Designing a minibinder for corrinoid adenosyltransferase

The target is a bacterial corrinoid adenosyltransferase.

Target sequence: MIHLYTGDGKGKTTAAVGLATRARGHGERVLFVQFLKGGPTGEVEELERLGVDVRRLDRPCGFWYSLDPAAREAVVAEHNALLRGVLDELDGAAPPDLLVLDEFTYVYTTPMADPALCRQVLDAARKRGVELVLTGRNPGELAQYADYLSEIKAVRHPFDRGVPAREGVEF

Starting binder sequence: MSKVEEIRERIKALKEDKDIDEVIEKLFKIFEKGYKELGADYRLQNLEIALESIKEKKKEGKYKSPEDLVDDILNEFDFEFDV

In silico complex, binder last:
């Protein structure tokens, strides 16, 4: 099954992390691939402590808005390498039970990777019966691939009523 | 004032601008500069992604004023930096 967590509200990645945590609690193998980002983050370190196989860029991809064409090509090549590694896992003898492609929608729609390779990963995951989670805003045509399409909306926020941000809640 | 607080104040100051397209361009420059100032902080990349989504909402006519757009991105900023 393919899940797509989209929308402008908070919680897309948090939902995917929660699912990965539950899968690990059942002894399931989890592959968590994070696009665009590199280097240490708090959630990545905790996922690794739980035994999740986390894959991502060695360093941040840079600020896409300001990258020159050669730097953009390097980002594309790195994302394609991540996706080929994922395909190797999906085509191998022991694919993951859960695959998460975090921040995937912008990688696909911009594009920041080969769209045909992206679609091959989706098709391979479906063929092998791997549970697949995609996250990101503005999914474009990716929405048609989802069996579960979840949109997180920012319906109400305390700022709309003049309540300031509160320590330990919003920050 | 911390670098994070300085970046937030730069964003907030854009509420005084009248041209929403100019505000969007200024936001990208603020985030790029902040990205460098904070040592390639991934949270600024999250804000770049959020701003691209905001551009799509603007194309759909979902912003009535530059202030609404700036408020939207400030909420994203506050979430990322726990401010």
């Amino acid at each position: 099954m393919i899940h797509l967590y989209t929308g402008d509200g908070k919680g897309k990645t948090t939902a995917a992390v929660g699912l990965a945590t539950r899968a690990r609690g059942h002894g399931e193998r989890v592959l968590f691939v994070q696009f665009l980002k590199g280097g240490p983050t708090g959630e990545v370190e905790e996922l690794e402590r739980l035994g999740v196989d986390v894959r991502r860029l060695d360093r941040p991809c840079g600020f896409w808005y300001s990258l020159d064409p050669a730097a953009r090509e390097a980002v594309v090549a790195e994302h394609n390498a991540l996706l080929r590694g994922v395909l190797d896992e999906l085509d191998g003898a022991a694919p993951p039970d859960l695959l998460v492609l975090d921040e995937f929608t912008y990688v696909y729609t911009t594009p920041m990777a080969d769209p045909a390779l992206c679609r091959q990963v989706l098709d391979a995951a479906r063929k092998r019966g791997v549970e697949l989670v995609l996250t990101g805003r503005n999914p474009g045509e990716l929405a048609q691939y989802a069996d579960y399409l979840s949109e997180i909306k920012a319906v109400r926020h305390p700022f709309d009523r003049g309540v300031p941000a509160r320590e330990g809640v919003e920050f | 004032m911390s670098k994070v607080e300085e970046i937030r104040e730069r964003i907030k100051a854009l509420k005084e601008d009248k041209d929403i397209d100019e505000v969007i361009e200024k936001l990208f420059k603020i985030f790029e500069k902040g990205y460098k100032e904070l040592g390639a902080d991934y949270r600024l990349q999250n804000l770049e992604i959020a701003l691209e989504s905001i551009k799509e909402k603007k194309k759909e006519g979902k912003y009535k004023s530059p202030e609404d757009l700036v408020d939207d991105i400030l909420n994203e900023f506050d979430f990322e930096f726990d401010v």

Every structure and binding effect here is a computer prediction, not a measurement.

1. What does F28Y/F31H/L44F do to the binder? Its Phe28 rests against target Phe63 and Tyr65; Phe31 also meets Phe63, and Leu44 grazes it. The variant scores below the starting design, which remains the incumbent, the best so far. No reliable binding pose emerges, but more polar rings may suit this aromatic patch less well.

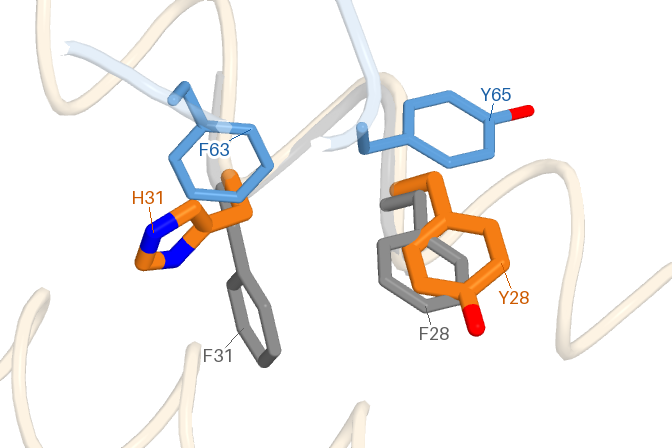
F28Y/F31H overlaid on the earlier pose near target Phe63 and Tyr65, with old side chains gray, new ones orange and target residues blue. Dashes in these pictures mark polar contacts in a single prediction; the discussion ignores those that don't recur across predictions.

2. How does F28H/F31W/E48P fare? Besides the same two phenylalanines, it replaces binder Glu48, which contacts target Phe63 and Trp64 and hydrogen-bonds to the backbone of Trp64 and Tyr65. The result is a predicted loss, with the binder's placement uncertain. Proline cannot supply those bonds and may distort helix 3, though any of the substitutions could contribute.

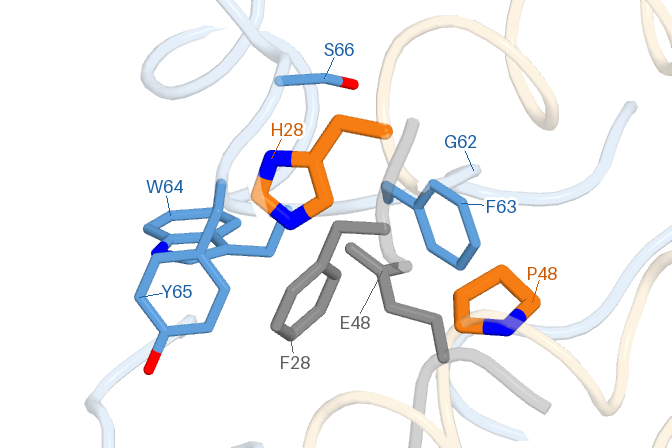
E48P and F28H beside target Phe63, Trp64 and Tyr65.

3. What about E25D/F28Y/S53N? Binder Glu25 brushes target Tyr65, Phe28 lies on the aromatic patch, and Ser53 hydrogen-bonds to target Asp8 and Asn138 while touching Arg137. This variant scores below the incumbent and has no dependable pose. Asparagine may fit the serine's site poorly, but its effect is not isolated.

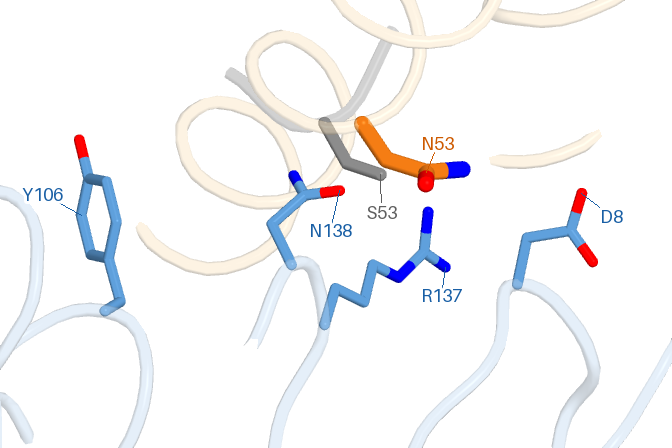
S53N among target Asp8, Tyr106, Arg137 and Asn138.

4. What follows from E48I/A50D/S53D, all in helix 3? Binder Glu48 bonds to the target backbone, Ala50 skims target Arg137, and Ser53 bonds to target Asp8 and Asn138. A loss is predicted. The geometry is unresolved, but isoleucine cannot keep the backbone bonds, and added negative charge may repel Asp8.

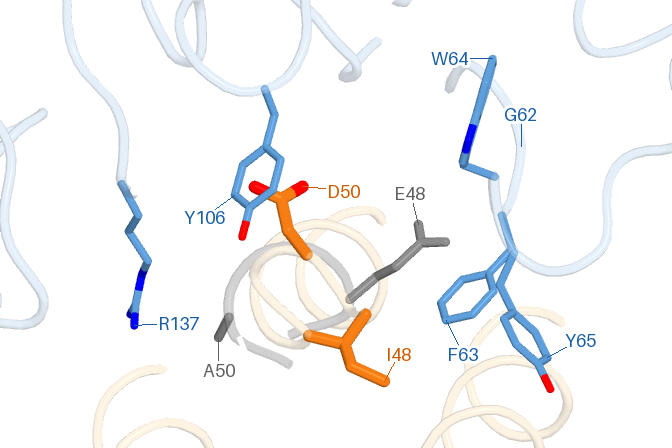
E48I/A50D overlaid on the earlier pose near target Trp64, Tyr65 and Arg137.

5. How does E56V/K57R/D78Y compare? Binder Lys57 forms a salt bridge with target Asp8, while Glu56 and Asp78 only just reach target Asn138 and Phe159, respectively. The variant scores above the incumbent and replaces it. Arg57 keeps the bridge, Val56 settles against Asn138, and Tyr78 meets target Pro158. Closer packing at two marginal positions plausibly explains the gain.

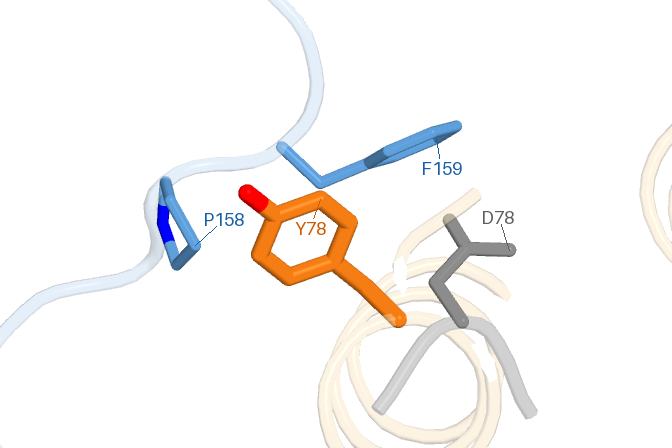
D78Y beside target Pro158 and Phe159.

6. What does E32G do alone? Binder Glu32, in helix 2, lies against target Phe63 and Ser66 and hydrogen-bonds to the serine. The predicted loss is large, and no trustworthy pose results. Glycine removes the side chain and tends to loosen helices, costs that this version of the binder apparently cannot absorb.

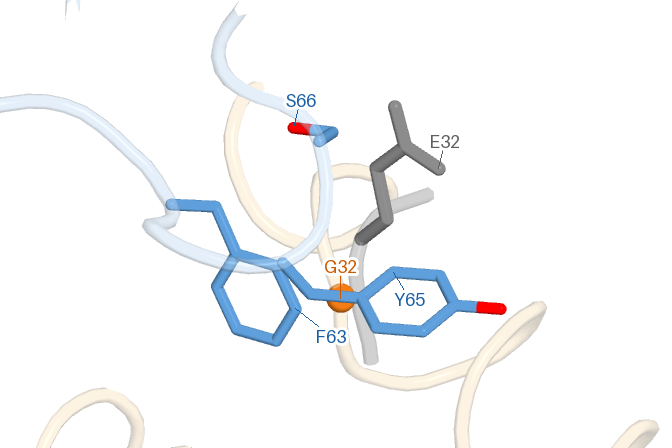
E32G overlaid on the earlier pose near target Phe63, Tyr65 and Ser66.

7. And E32G/E52Y/N75R? Binder Glu32 bonds to target Ser66, Glu52 touches target Tyr106, and Asn75 touches target His157. This combination brings a predicted gain and becomes the incumbent. Gly32 makes little contact, Tyr52 stays on Tyr106, and Arg75 lies along target His157 and Phe159, adding a backbone hydrogen bond to His157 and a salt bridge with target Asp160. One or both of the other substitutions presumably compensate for the glycine.

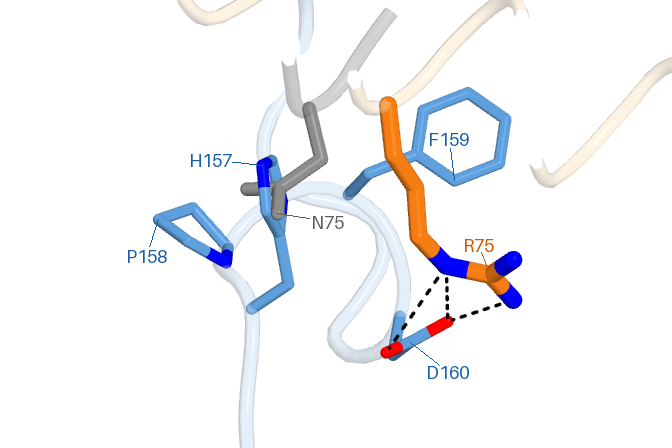
N75R with target His157, Phe159 and Asp160.

8. What comes of Q45L/P66V? Binder Gln45 hydrogen-bonds to the backbone of target Leu36 and Gly62, whereas Pro66 has no lasting target contact. Scoring above the incumbent, the variant is carried forward. Leu45 now presses against target Phe63, although binder Tyr78 leaves target Pro158. Nonpolar packing may outweigh the lost bonds, and removing proline may also steady helix 4.

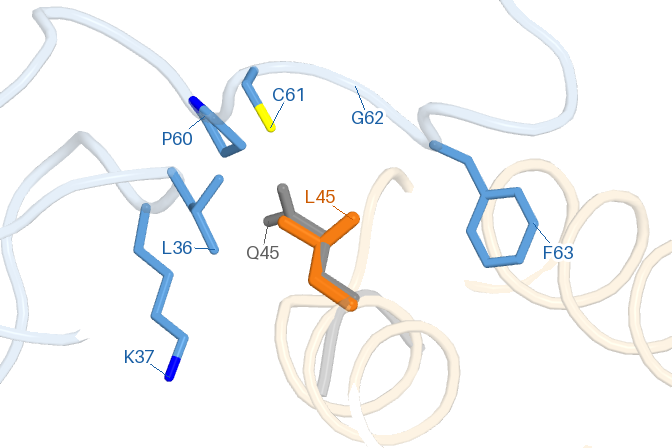
Q45L near target Leu36, Gly62 and Phe63.

9. Where does S53D/D71N/E76D land? Binder Ser53 bonds to target Asp8 and Asn138, Asp71 touches target Phe159, and Glu76 forms salt bridges with target Lys10 and Arg137. It scores far below the incumbent. Asp53 pairs with Arg137 but sits near the negative Asp8, and Asp76 keeps only the Arg137 bridge. The binder shifts, taking its Leu45 off target Phe63, perhaps because of charge repulsion.

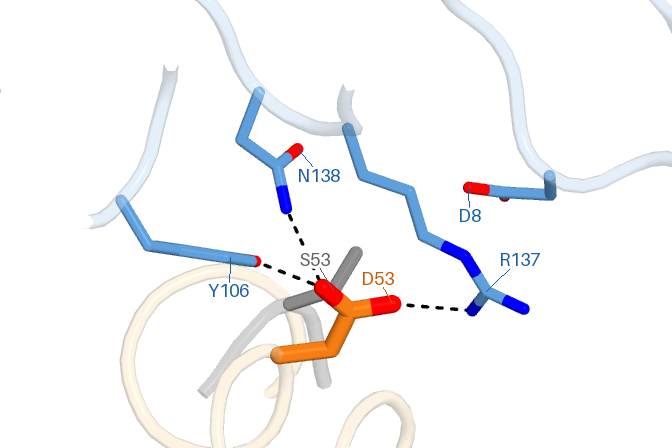
S53D with target Asp8, Tyr106, Arg137 and Asn138.

10. What is the effect of E25Y/L74I/Y78E? Binder Glu25 now hydrogen-bonds to target Tyr65, while Leu74 and Tyr78 rest on target Phe159 and His157, respectively. A large predicted loss follows. Neither Tyr25 nor Ile74 holds a steady contact, and although Glu78 reaches Phe159, binder Arg75 loses its backbone bond to His157. The variant probably weakens two separate patches at once.

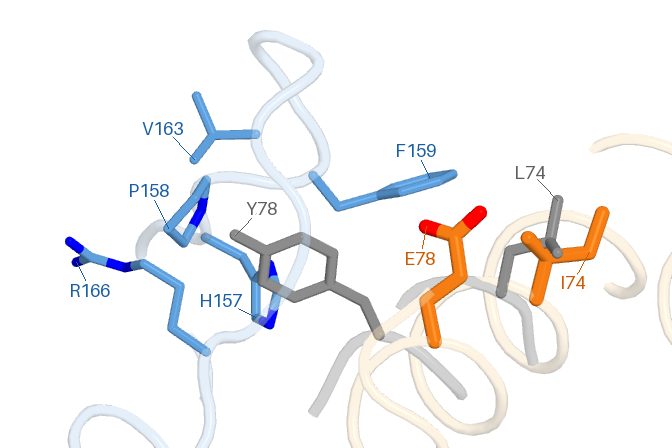
Y78E and L74I near target His157, Pro158 and Phe159.

11. How about L45W/I49K/L74R? These nonpolar binder residues cover target Phe63 (Leu45), Leu36 and Tyr106 (Ile49), and Phe159 (Leu74). The variant scores far below the incumbent. Trp45 meets target Lys37 instead and Lys49 pairs with target Glu103, but the pose moves and hydrogen bonds to target Lys37 and Tyr65 disappear. Extra bulk and charge may disrupt more than a new salt bridge repays.

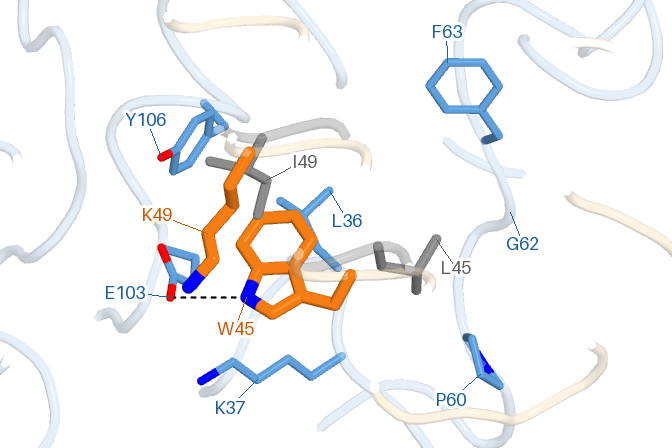
L45W/I49K among target Lys37, Phe63, Glu103 and Tyr106.

12. What does S53D do by itself? It replaces the binder hydroxyl that bonds to target Asp8 and Asn138. The answer is a large predicted loss. Asp53 hydrogen-bonds to target Tyr106 and Asn138 and pairs with target Arg137, yet again lies close to Asp8 in a shifted pose. Repulsion is a likely cause, and this substitution could suffice to explain variant 9.

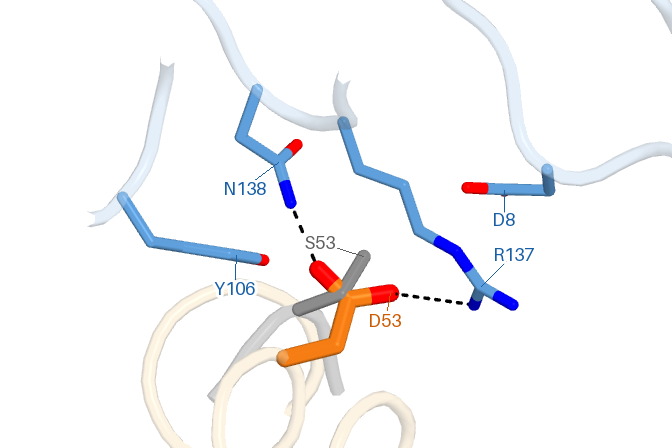
S53D beside target Asp8, Tyr106, Arg137 and Asn138.

13. What happens with F79D? Binder Phe79, in helix 4, leans on target Lys10. A predicted gain makes this variant the incumbent. Asp79 still touches Lys10 and also contacts and hydrogen-bonds to target His157, while binder Arg75 gives up its backbone bond there. Binder Tyr78 returns to target Pro158. A small acid seems better matched to lysine and histidine than a nonpolar ring is.

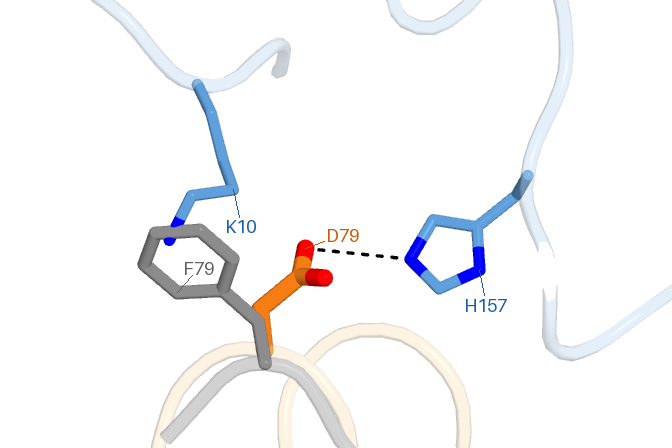
F79D with target Lys10 and His157.

14. How does Y42E/Y52V turn out? In helix 3, binder Tyr42 lies against target Lys37 and Thr41, and Tyr52 against target Tyr106. The pair scores far below the incumbent, and the binder cannot be placed with confidence. Lost aromatic packing is a reasonable guess, though the two effects cannot be separated.

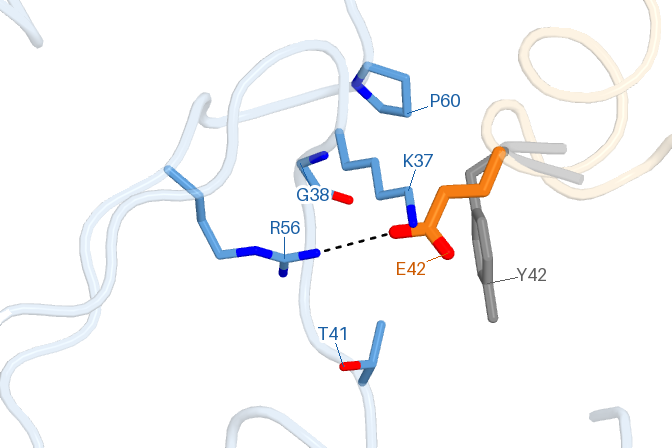
Y42E near target Lys37, Thr41 and Pro60.

15. What does D82G bring? Binder Asp82, near the chain's end, sits close to the similarly charged target Glu170. The variant scores about level with the incumbent, which stays. Gly82 only grazes target Ala165 and Phe171. The neighboring negative charges apparently cost little, or glycine offsets any relief.

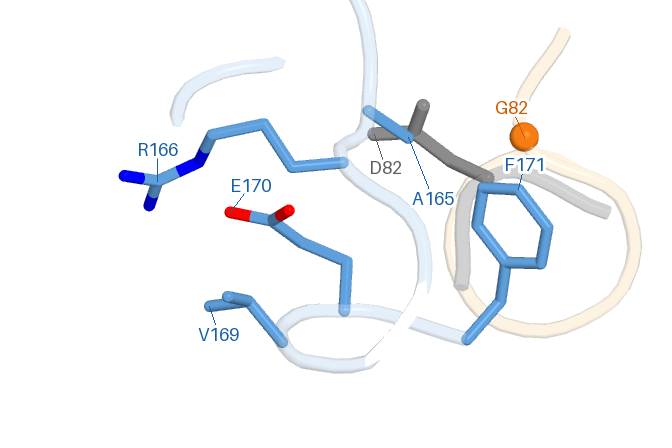
D82G near target Ala165, Glu170 and Phe171.

16. What results from L45H/L74A/E76K? Binder Leu45 and Leu74 contact target Phe63 and Phe159, respectively, and Glu76 pairs with target Arg137. The prediction is a large loss. His45 turns to target Leu36, binder Phe28 leaves Phe63, and Ala74 still touches Phe159. Lys76 forms a salt bridge with target Asp8 but lies against the positive Arg137. Poorer aromatic coverage and repulsion may both contribute.

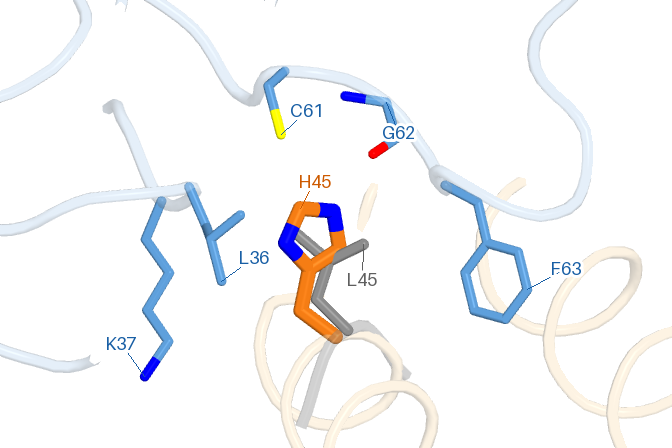
L45H beside target Leu36, Gly62 and Phe63.

17. How does E76D fare on its own? It shortens the binder acid paired with target Arg137. The score is essentially unchanged, so the incumbent is retained. Asp76 keeps the salt bridge, suggesting that charge matters more than length here and that E76D was not the main problem in variant 9.

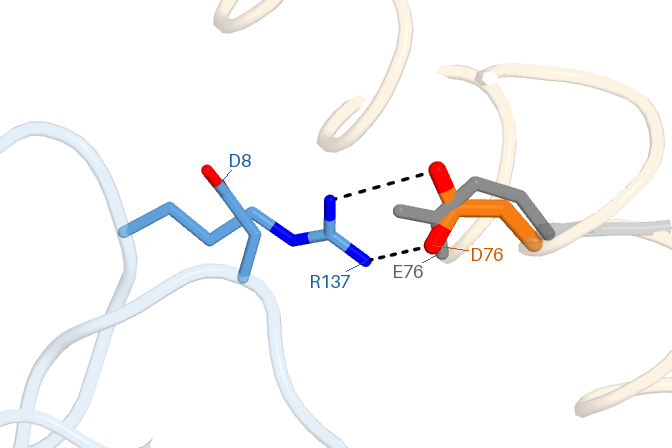
E76D with target Asp8 and Arg137.

The best design is variant 13, which carries E32G/Q45L/E52Y/E56V/K57R/P66V/N75R/D78Y/F79D. It scores far above the start, and its interface is predicted with confidence.

Final sequence: MSKVEEIRERIKALKEDKDIDEVIEKLFKIFGKGYKELGADYRLLNLEIALYSIKVRKKEGKYKSVEDLVDDILREFYDEFDV

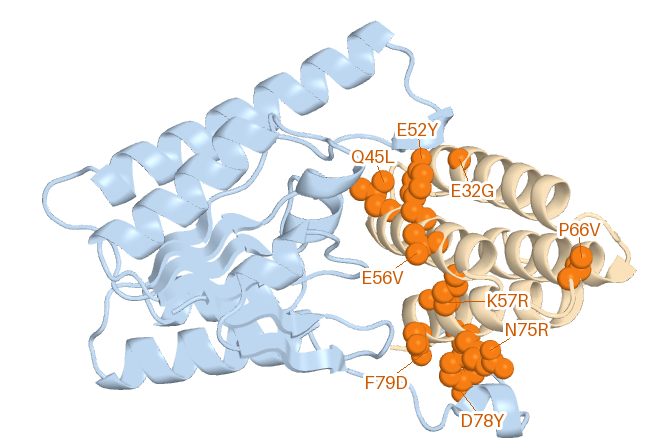
The final complex, with the target pale blue, the binder pale orange and side chains that differ from the start as orange spheres.

The predictions favor a nonpolar cover for target Phe63, built from binder Phe28, Phe31, Tyr35 and Leu45, with Glu48 hydrogen-bonding to the adjacent target backbone. Along binder helix 3, they favor Tyr42 against target Lys37, Ile49 and Tyr52 against target Tyr106, a small neutral Ser53 bonding to target Asp8 and Asn138, and a positive residue at 57 paired with Asp8.

In binder helix 4, the preferred arrangement has Leu74, Arg75 and Tyr78 covering target His157 through Phe159, with the arginine also reaching target Asp160. An acid of either length at binder position 76 faces target Arg137. Binder Asp79, beside target Lys10 and His157, is the only substitution whose predicted gain is shown in isolation.

The predictions argue most directly against aspartate at binder position 53 and glycine at 32 without compensating changes. Combined substitutions also caution against replacing binder Phe28, Glu48 or Leu74, removing both helix 3 tyrosines, or placing a ring at 45 or lysine at 49 or 76.